Student: The target is the rhodanese domain of tRNA 2-selenouridine synthase from Salmonella typhimurium: LLADTPLIDVRAPIEFEQGAMPGAINLPLMMDDERAAVGTCYKRQGADAALALGHRLVCGDIRQQRLEAWKAAYQRFPNGYLCCARGGQRSHIVQRWLQETGIDCPLIEGGYKALRQTAIQATW

The starting design is a 66-residue minibinder: QSMREFMEINIFTTEQIFLYQEDELRKALRRGDSQEDVQEIRGYMRGIFALMMKQRREFREFMRNQ

This is the structural model for those sequences.
């Protein structure tokens, strides 16, 4: 990855603080307190309630605010890449939402873990 | 909006719940919480993992039929 081609990391802030590629920008799909809210909701009210809360947290006005942040980051760094750890769903959601606005932002397959493994292999 | 988006958000939310329970388990073990409390968290993790696997299977089948 080129130094002037930043990674857009959509992981939660606590995940980003535990380790990120240098120069990555953290623009989370779900914030730490939102992750705690769905986890607590699952325990107290079950899966259906927690899923409904998850939809509420990533849709509506909150979604629009996050979309504007991602759009601004892409316009500033049009060769940027989206990443996340585990599963990659967060990156695919953000990529699709950007595509709906006419922006094609490429993904890093495997997210942060794949980039970290490549960096480790390069130092061997 | 779309069925794909609906299913993806479900899978995403389930993953975040699992990660939250992992953090809770780690904290409970560090604190030395009782076996009862630790097993409760593990129960939540087993349930959410089973749901996640079901959701991923259903999503794969949905995408195959598009």
């Amino acid at each position: 990855l080129l130094a002037d081609t930043p990674l857009i990391d959509v992981r939660a802030p606590i995940e980003f603080e535990q380790g990120a590629m240098p120069g990555a920008i953290n623009l989370p799909l779900m914030m730490d307190d939102e992750r705690a809210a769905v986890g607590t909701c699952y325990k107290r009210q079950g899966a259906d309630a927690a899923l409904a809360l998850g939809h509420r947290l990533v849709c509506g006005d909150i979604r629009q605010q996050r979309l504007e942040a991602w759009k601004a980051a892409y316009q500033r760094f049009p060769n940027g890449y989206l990443c996340c750890a585990r599963g990659g769903q967060r990156s695919h959601i953000v990529q699709r939402w950007l595509q709906e606005t006419g922006i094609d932002c490429p993904l890093i397959e495997g997210g942060y873990k794949a980039l970290r493994q490549t960096a480790i292999q390069a130092t061997w | 909006q779309s069925m794909r988006e609906f299913m993806e958000i479900n899978i995403f939310t389930t993953e975040q719940i699992f990660l939250y329970q992992e953090d809770e388990l780690r904290k409970a073990l560090r604190r030395g919480d009782s076996q009862e409390d630790v097993q409760e968290i593990r129960g939540y993790m087993r349930g959410i993992f089973a749901l996640m696997m079901k959701q991923r299977r259903e999503f794969r089948e949905f995408m195959r039929n598009q």

Where do they meet?

Tutor: All structures and outcomes here are computed, and none comes from an experiment. The binder's first helix lies across a mostly helical site on the target, which includes nonpolar Leu29, Met30, Val38, Leu51 and Val58, and basic Arg35, Lys43, Arg90 and Arg96. The binder's second helix reaches target Tyr42 and Lys43. Each step changes a binder residue and is compared with the baseline, the best design so far.

Student: What does Glu22→Arg do?

Tutor: It is predicted to bind far worse. Glu22, on the first helix, has no lasting contact with the target, and the variant cannot be placed reliably, so contacts offer no explanation. Reversing a negative charge may be costly near such a basic surface.

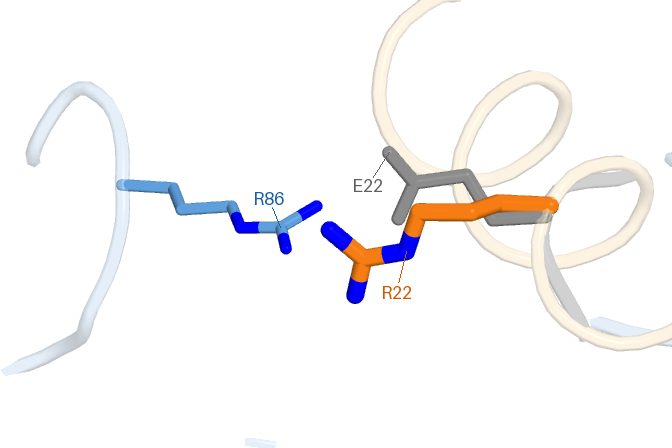
Glu22→Arg overlaid on the baseline pose near target Arg86, with the old side chain gray, the new one orange and target residues blue. Only one of the repeated predictions is pictured each time, with dashes for its possible hydrogen bonds; the text goes by what most predictions agree on, which may be fewer bonds.

Student: And Glu5→Tyr?

Tutor: Predicted binding is essentially unchanged. Glu5, early in the first helix, hydrogen-bonds to target Trp97 but sits near the like charge of Glu100. Tyrosine rests against target Arg96, Trp97 and Glu100, hydrogen-bonding to Glu100 instead. This looks like an even trade, and the baseline keeps Glu5.

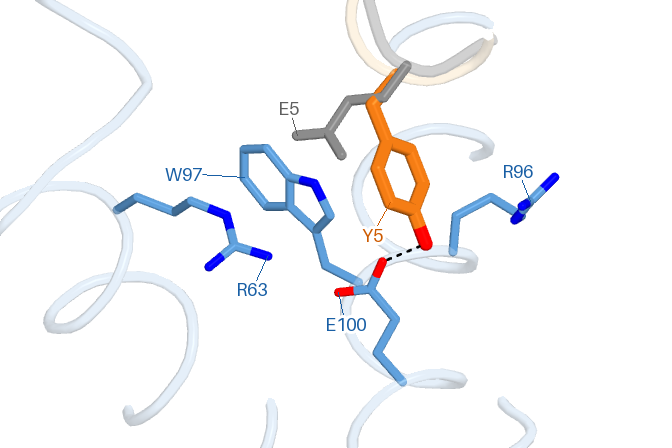
Glu5→Tyr with target Arg63, Arg96, Trp97 and Glu100.

Student: What about Phe12→His?

Tutor: That is predicted to weaken binding sharply. Phe12, midway along the first helix, nestles among target Leu29, Met30, Val58 and Arg90. No dependable arrangement emerges with histidine, whose smaller, polar ring probably suits this largely greasy patch poorly.

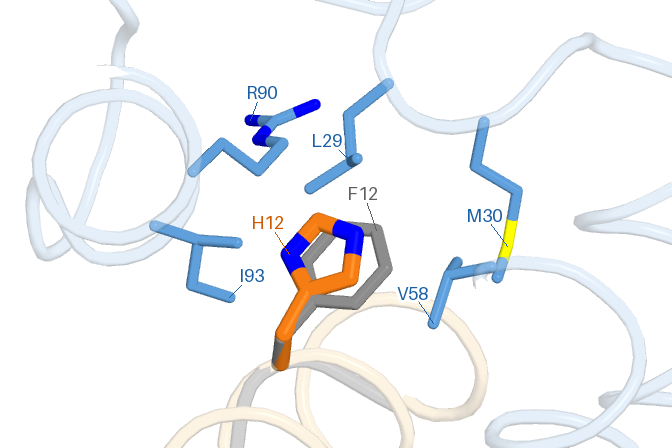
Phe12→His superimposed on the baseline pose, with target Leu29, Met30, Val58, Arg90 and Ile93.

Student: How does Glu15→Tyr fare?

Tutor: It is predicted to bind about as well as the baseline. The binder's Glu15, one turn further along, makes no consistent contact, and tyrosine only grazes target Arg86 and Arg90. The ring apparently finds too little surface to matter, so it is not kept.

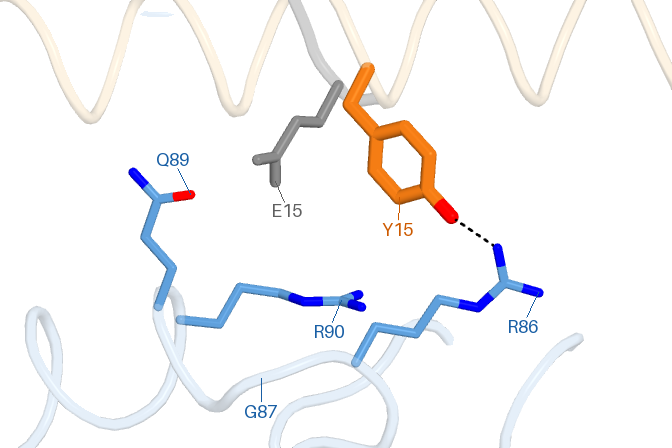
Binder Glu15→Tyr with target Arg86, Gly87, Gln89 and Arg90.

Student: What happens with Leu19→Lys?

Tutor: Predicted binding is greatly reduced. Leu19, on the first helix, leans against target Arg35, and the lysine variant's placement is uncertain. A plausible cause is that a positive charge now sits beside an arginine, where there was a neutral, nonpolar side chain.

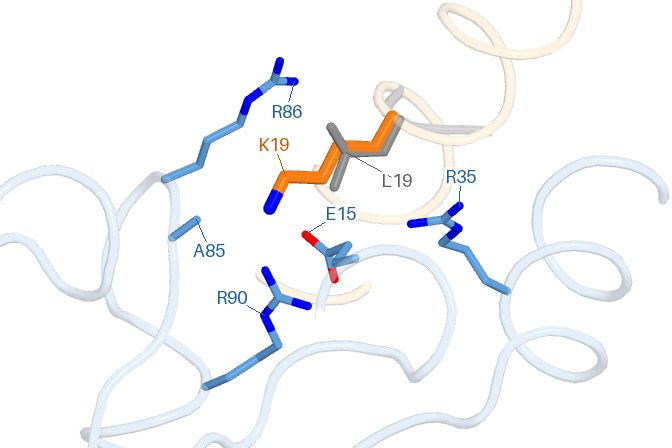
Leu19→Lys overlaid on the baseline pose, with target Glu15, Arg35, Ala85, Arg86 and Arg90.

Student: And Phe59→Asp, on the second helix?

Tutor: The variant is predicted to bind much worse. Phe59 only brushes target Gln89, and aspartate yields no trustworthy complex. So light a contact does not explain the loss. Perhaps the ring helps hold the binder's helices together, which a short, charged side chain would do poorly.

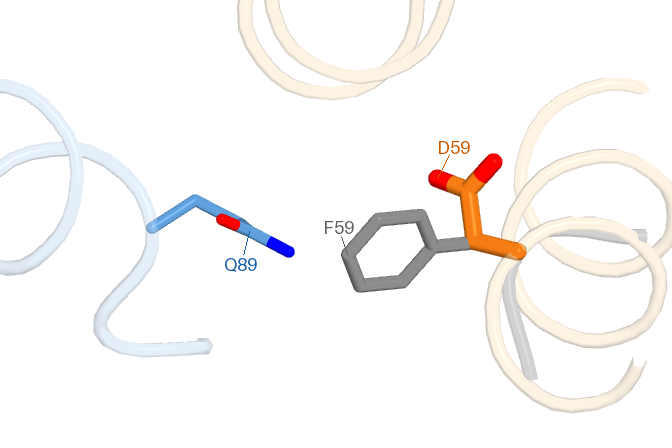
Phe59→Asp superimposed on the baseline pose, near target Gln89.

Student: What does Thr13→Ser do?

Tutor: It is predicted to weaken binding greatly. Thr13, in the middle of the first helix, fits against target Val38, Leu51 and Gly54. Serine keeps the hydroxyl but lacks the methyl group, and the binder's position becomes uncertain. That methyl may fill a snug nonpolar space.

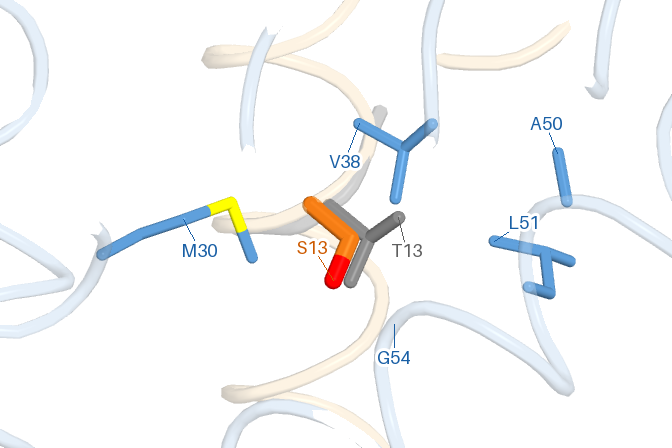
Thr13→Ser overlaid on the baseline pose, with target Met30, Val38, Ala50, Leu51 and Gly54.

Student: How about Tyr20→Gln?

Tutor: Predicted binding is severely reduced. From the first helix, Tyr20 covers target Arg35, Ala36 and Gly39 and hydrogen-bonds to Thr40. The glutamine variant has no reliable fit to inspect. Glutamine can form hydrogen bonds, but it presumably cannot replace a broad ring lying over small residues on a helix surface.

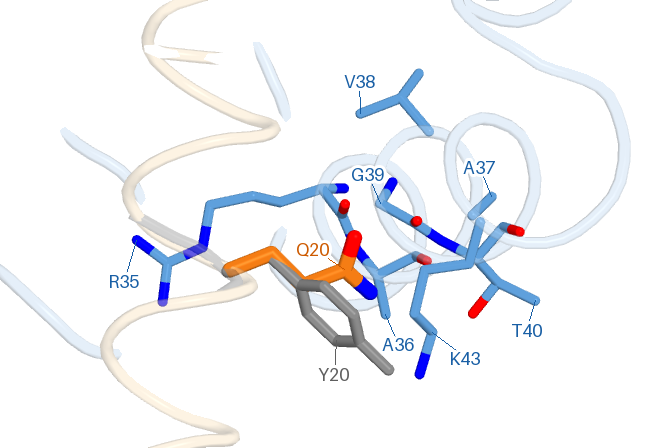
Tyr20→Gln superimposed on the baseline pose, with target Arg35 through Thr40 and Lys43.

Student: And Ile48→Leu?

Tutor: Predicted binding stays about level. Ile48, on the second helix, touches target Tyr42 and shares a backbone hydrogen bond with it. Leucine keeps the packing without that bond, suggesting that a similarly sized aliphatic side chain is enough. The baseline retains isoleucine.

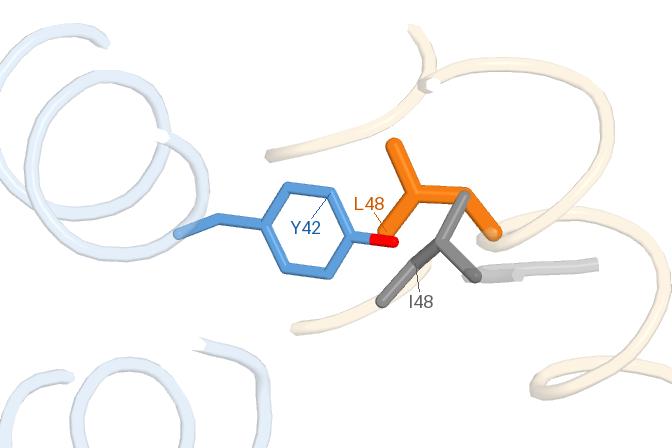
Ile48→Leu beside target Tyr42.

Student: What about Ile48→Phe?

Tutor: This one is predicted to bind worse. Phenylalanine still meets target Tyr42, but the backbone hydrogen bond goes, as does the contact between binder Gln21 and target Lys43. Leucine loses the same bond without penalty, so the likelier cause is a bulky ring disturbing the nearby fit.

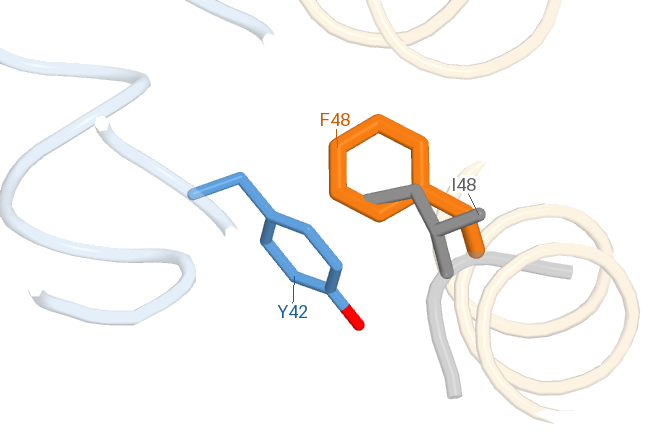
Ile48→Phe beside target Tyr42.

Student: What comes of Glu5→Phe?

Tutor: Predicted binding is about the same. Phenylalanine gives up the hydrogen bond to target Trp97, removes the like charge near Glu100, and lies against Cys59, Ile93 and Trp97. As with tyrosine, the gains and losses seem to cancel, and Glu5 stays.

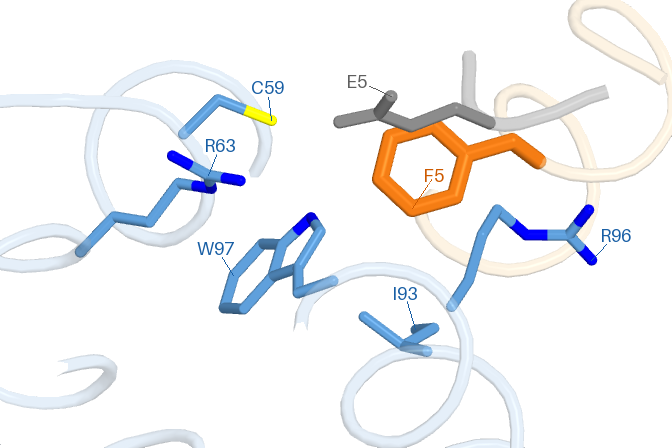
Glu5→Phe with target Cys59, Arg63, Ile93, Arg96 and Trp97.

Student: And Phe12→Lys?

Tutor: It is predicted to bind far worse, with no convincing placement on the target. Lysine would replace the ring with a flexible, charged chain among target Leu29, Met30 and Val58, close to positive Arg90. Losing the ring's nonpolar surface could explain both this result and the histidine one.

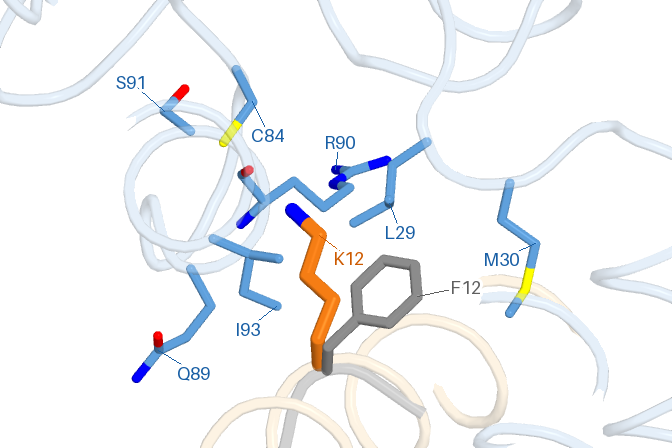
Phe12→Lys overlaid on the baseline pose, with target residues including Leu29, Met30, Arg90 and Ile93.

Student: How does Leu19→Met turn out?

Tutor: Predicted binding is greatly improved, and this becomes the baseline. Methionine keeps leucine's contact with target Arg35 and also reaches the target's Glu15. Elsewhere, binder Glu5 settles against target Trp97. A longer, flexible side chain seems to span this spot well, provided it lacks the positive charge that lysine brings.

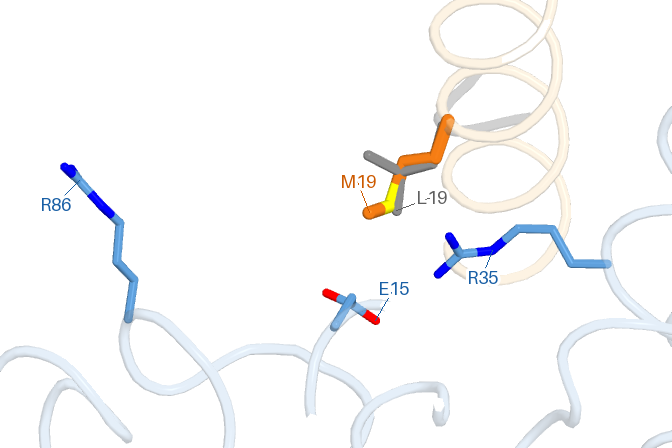
Leu19→Met with target Glu15, Arg35 and Arg86.

Student: What does Gln21→Trp do?

Tutor: It is predicted to strengthen binding, and it joins Met19 in the baseline. Gln21, on the first helix, contacts only target Lys43. Tryptophan lies against both Lys43 and Gly39 and hydrogen-bonds to the Gly39 backbone. Binder Tyr20 also gains packing with target Thr40, and binder Glu40 forms a salt bridge with Lys43. Glycine leaves the backbone accessible, which probably suits a flat ring carrying a hydrogen-bond donor.

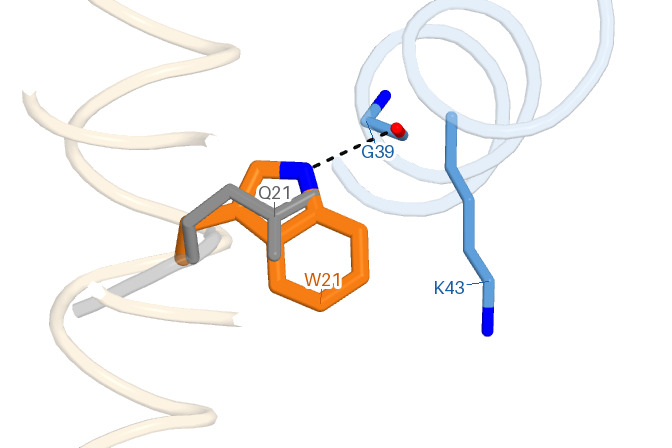
Gln21→Trp with target Gly39 and Lys43.

Student: And Ile11→Gln?

Tutor: Predicted binding is reduced. Either side chain, on the first helix, just skims target Gln89, so the direct contact explains little. Binder Ile48 recovers its backbone hydrogen bond to target Tyr42, but binder Glu5 loses its packing with Trp97, and Glu8 with Gln89 and Ile93. Isoleucine may help seat this end of the helix.

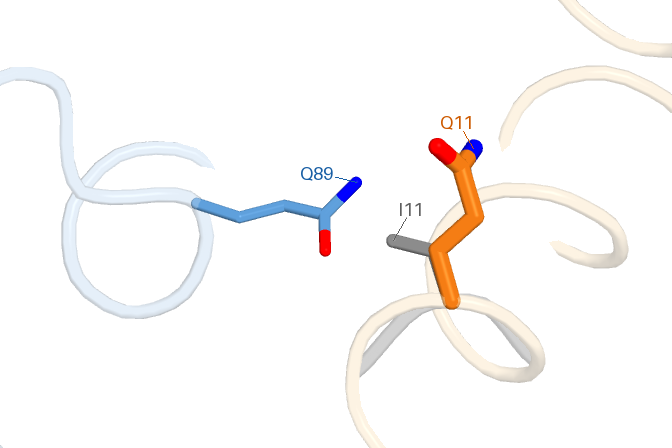
Ile11→Gln near target Gln89.

Student: What about Tyr44→Met?

Tutor: The design is predicted to bind worse. Methionine touches target Tyr42 and Lys43 from the second helix, just as tyrosine does. However, binder Glu40 loses its salt bridge to Lys43, Phe12 its contact with Val58, and Glu8 its contact with Gln89. The rigid ring may brace the binder in a way a flexible chain cannot.

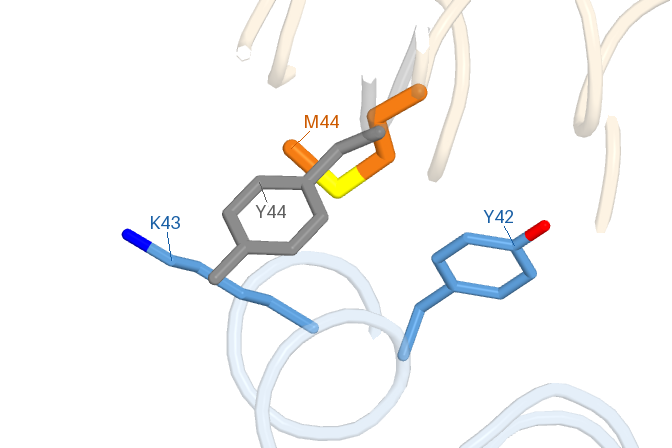
Tyr44→Met with target Tyr42 and Lys43.

Student: How does Phe12→Met fare?

Tutor: It is predicted to weaken binding drastically. In this baseline, Phe12 contacts target Ile93 as well as Leu29, Met30, Val58 and Arg90. Methionine holds none of them consistently, and the binder moves, separating its Met19 from target Glu15 and Arg35, and its Glu8 from Gln89. Being nonpolar seems insufficient here without the ring's size and shape.

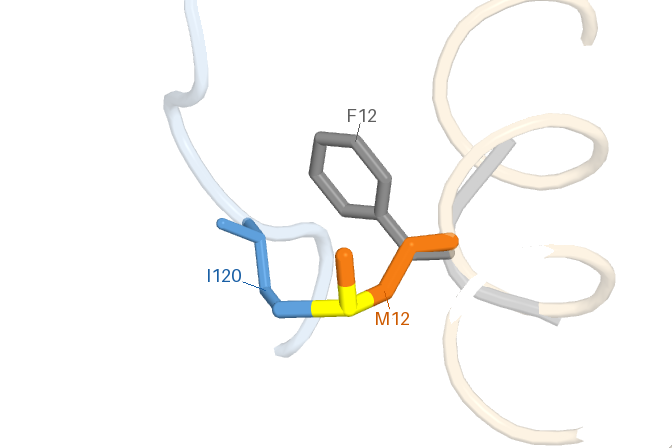
Phe12→Met with the baseline binder overlaid on the new pose, showing target Ile120.

Student: And Phe12→Ser?

Tutor: Predicted binding is heavily reduced. Serine makes only glancing contact with target Leu29, Gln89, Arg90 and Ile93, and the binder changes position. Its Glu5 loses both packing and hydrogen bonding with target Trp97, and its Met19 leaves target Glu15. All the replacements at position 12 point to the phenyl ring as an anchor.

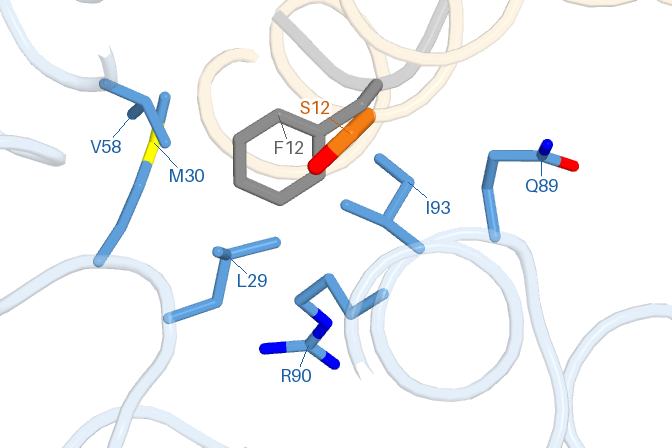
Phe12→Ser with target Leu29, Met30, Val58, Gln89, Arg90 and Ile93.

Student: What happens with Gln16→Ala?

Tutor: It is predicted to bind better and is carried forward. Gln16, on the first helix, touches target Met30 and Arg35 and hydrogen-bonds to Arg35, while alanine keeps only the Arg35 packing. Further away, binder Arg4 gains a salt bridge to target Glu100, and binder Glu5 leaves Trp97 and the like-charged Glu100 to pair with Arg63. A small, helix-favoring residue may let the helix settle more comfortably, outweighing the lost hydrogen bond.

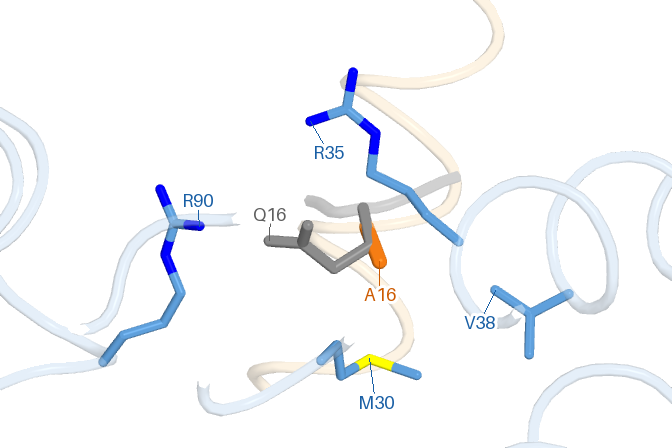
Gln16→Ala with target Met30, Arg35, Val38 and Arg90.

Student: Which design is best overall?

Tutor: The one with Leu19→Met + Gln21→Trp + Gln16→Ala. It is predicted to bind far better than the start, and its interface is modelled with confidence.

Its sequence is: QSMREFMEINIFTTEAIFMYWEDELRKALRRGDSQEDVQEIRGYMRGIFALMMKQRREFREFMRNQ

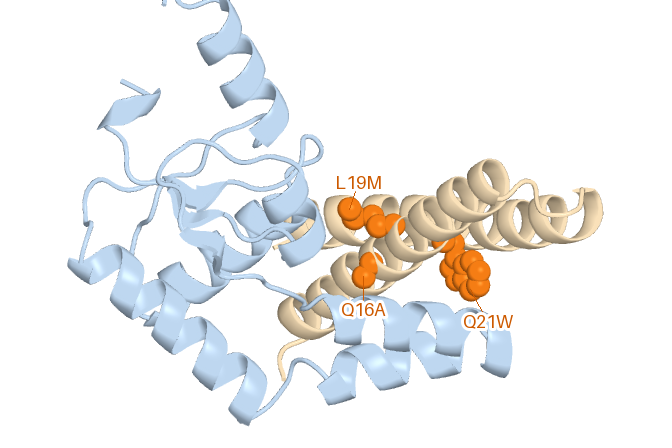
The final complex, with the target pale blue, the binder pale orange and the side chains that differ from the start as orange spheres.

Student: So what does this target want from a binder?

Tutor: The predictions favor a first helix anchored by Phe12 in the nonpolar patch around target Leu29, Met30 and Val58, by Thr13 against Val38 and Leu51, and by Tyr20 over Ala36 and Gly39. Beside target Arg35, they favor a small alanine at binder position 16 and a long, neutral methionine at 19. At 21, they favor tryptophan, which covers target Gly39 and hydrogen-bonds to its backbone.

On the second helix, the preference is for tyrosine at 44 and isoleucine or leucine at 48, both facing target Tyr42. Binder Ile11 and Phe59 are also worth keeping, although their initial contacts are light. Salt bridges to target Arg35, Arg63, Arg90, Arg96 and Glu100 line the final modelled interface, but their individual worth is not established, and aromatic replacements at binder positions 5 and 15 make little predicted difference.

The predictions argue against a positive charge at binder position 19 or 22, phenylalanine at 48, aspartate at 59, and giving up the methyl of Thr13 or the rings of Phe12, Tyr20 and Tyr44.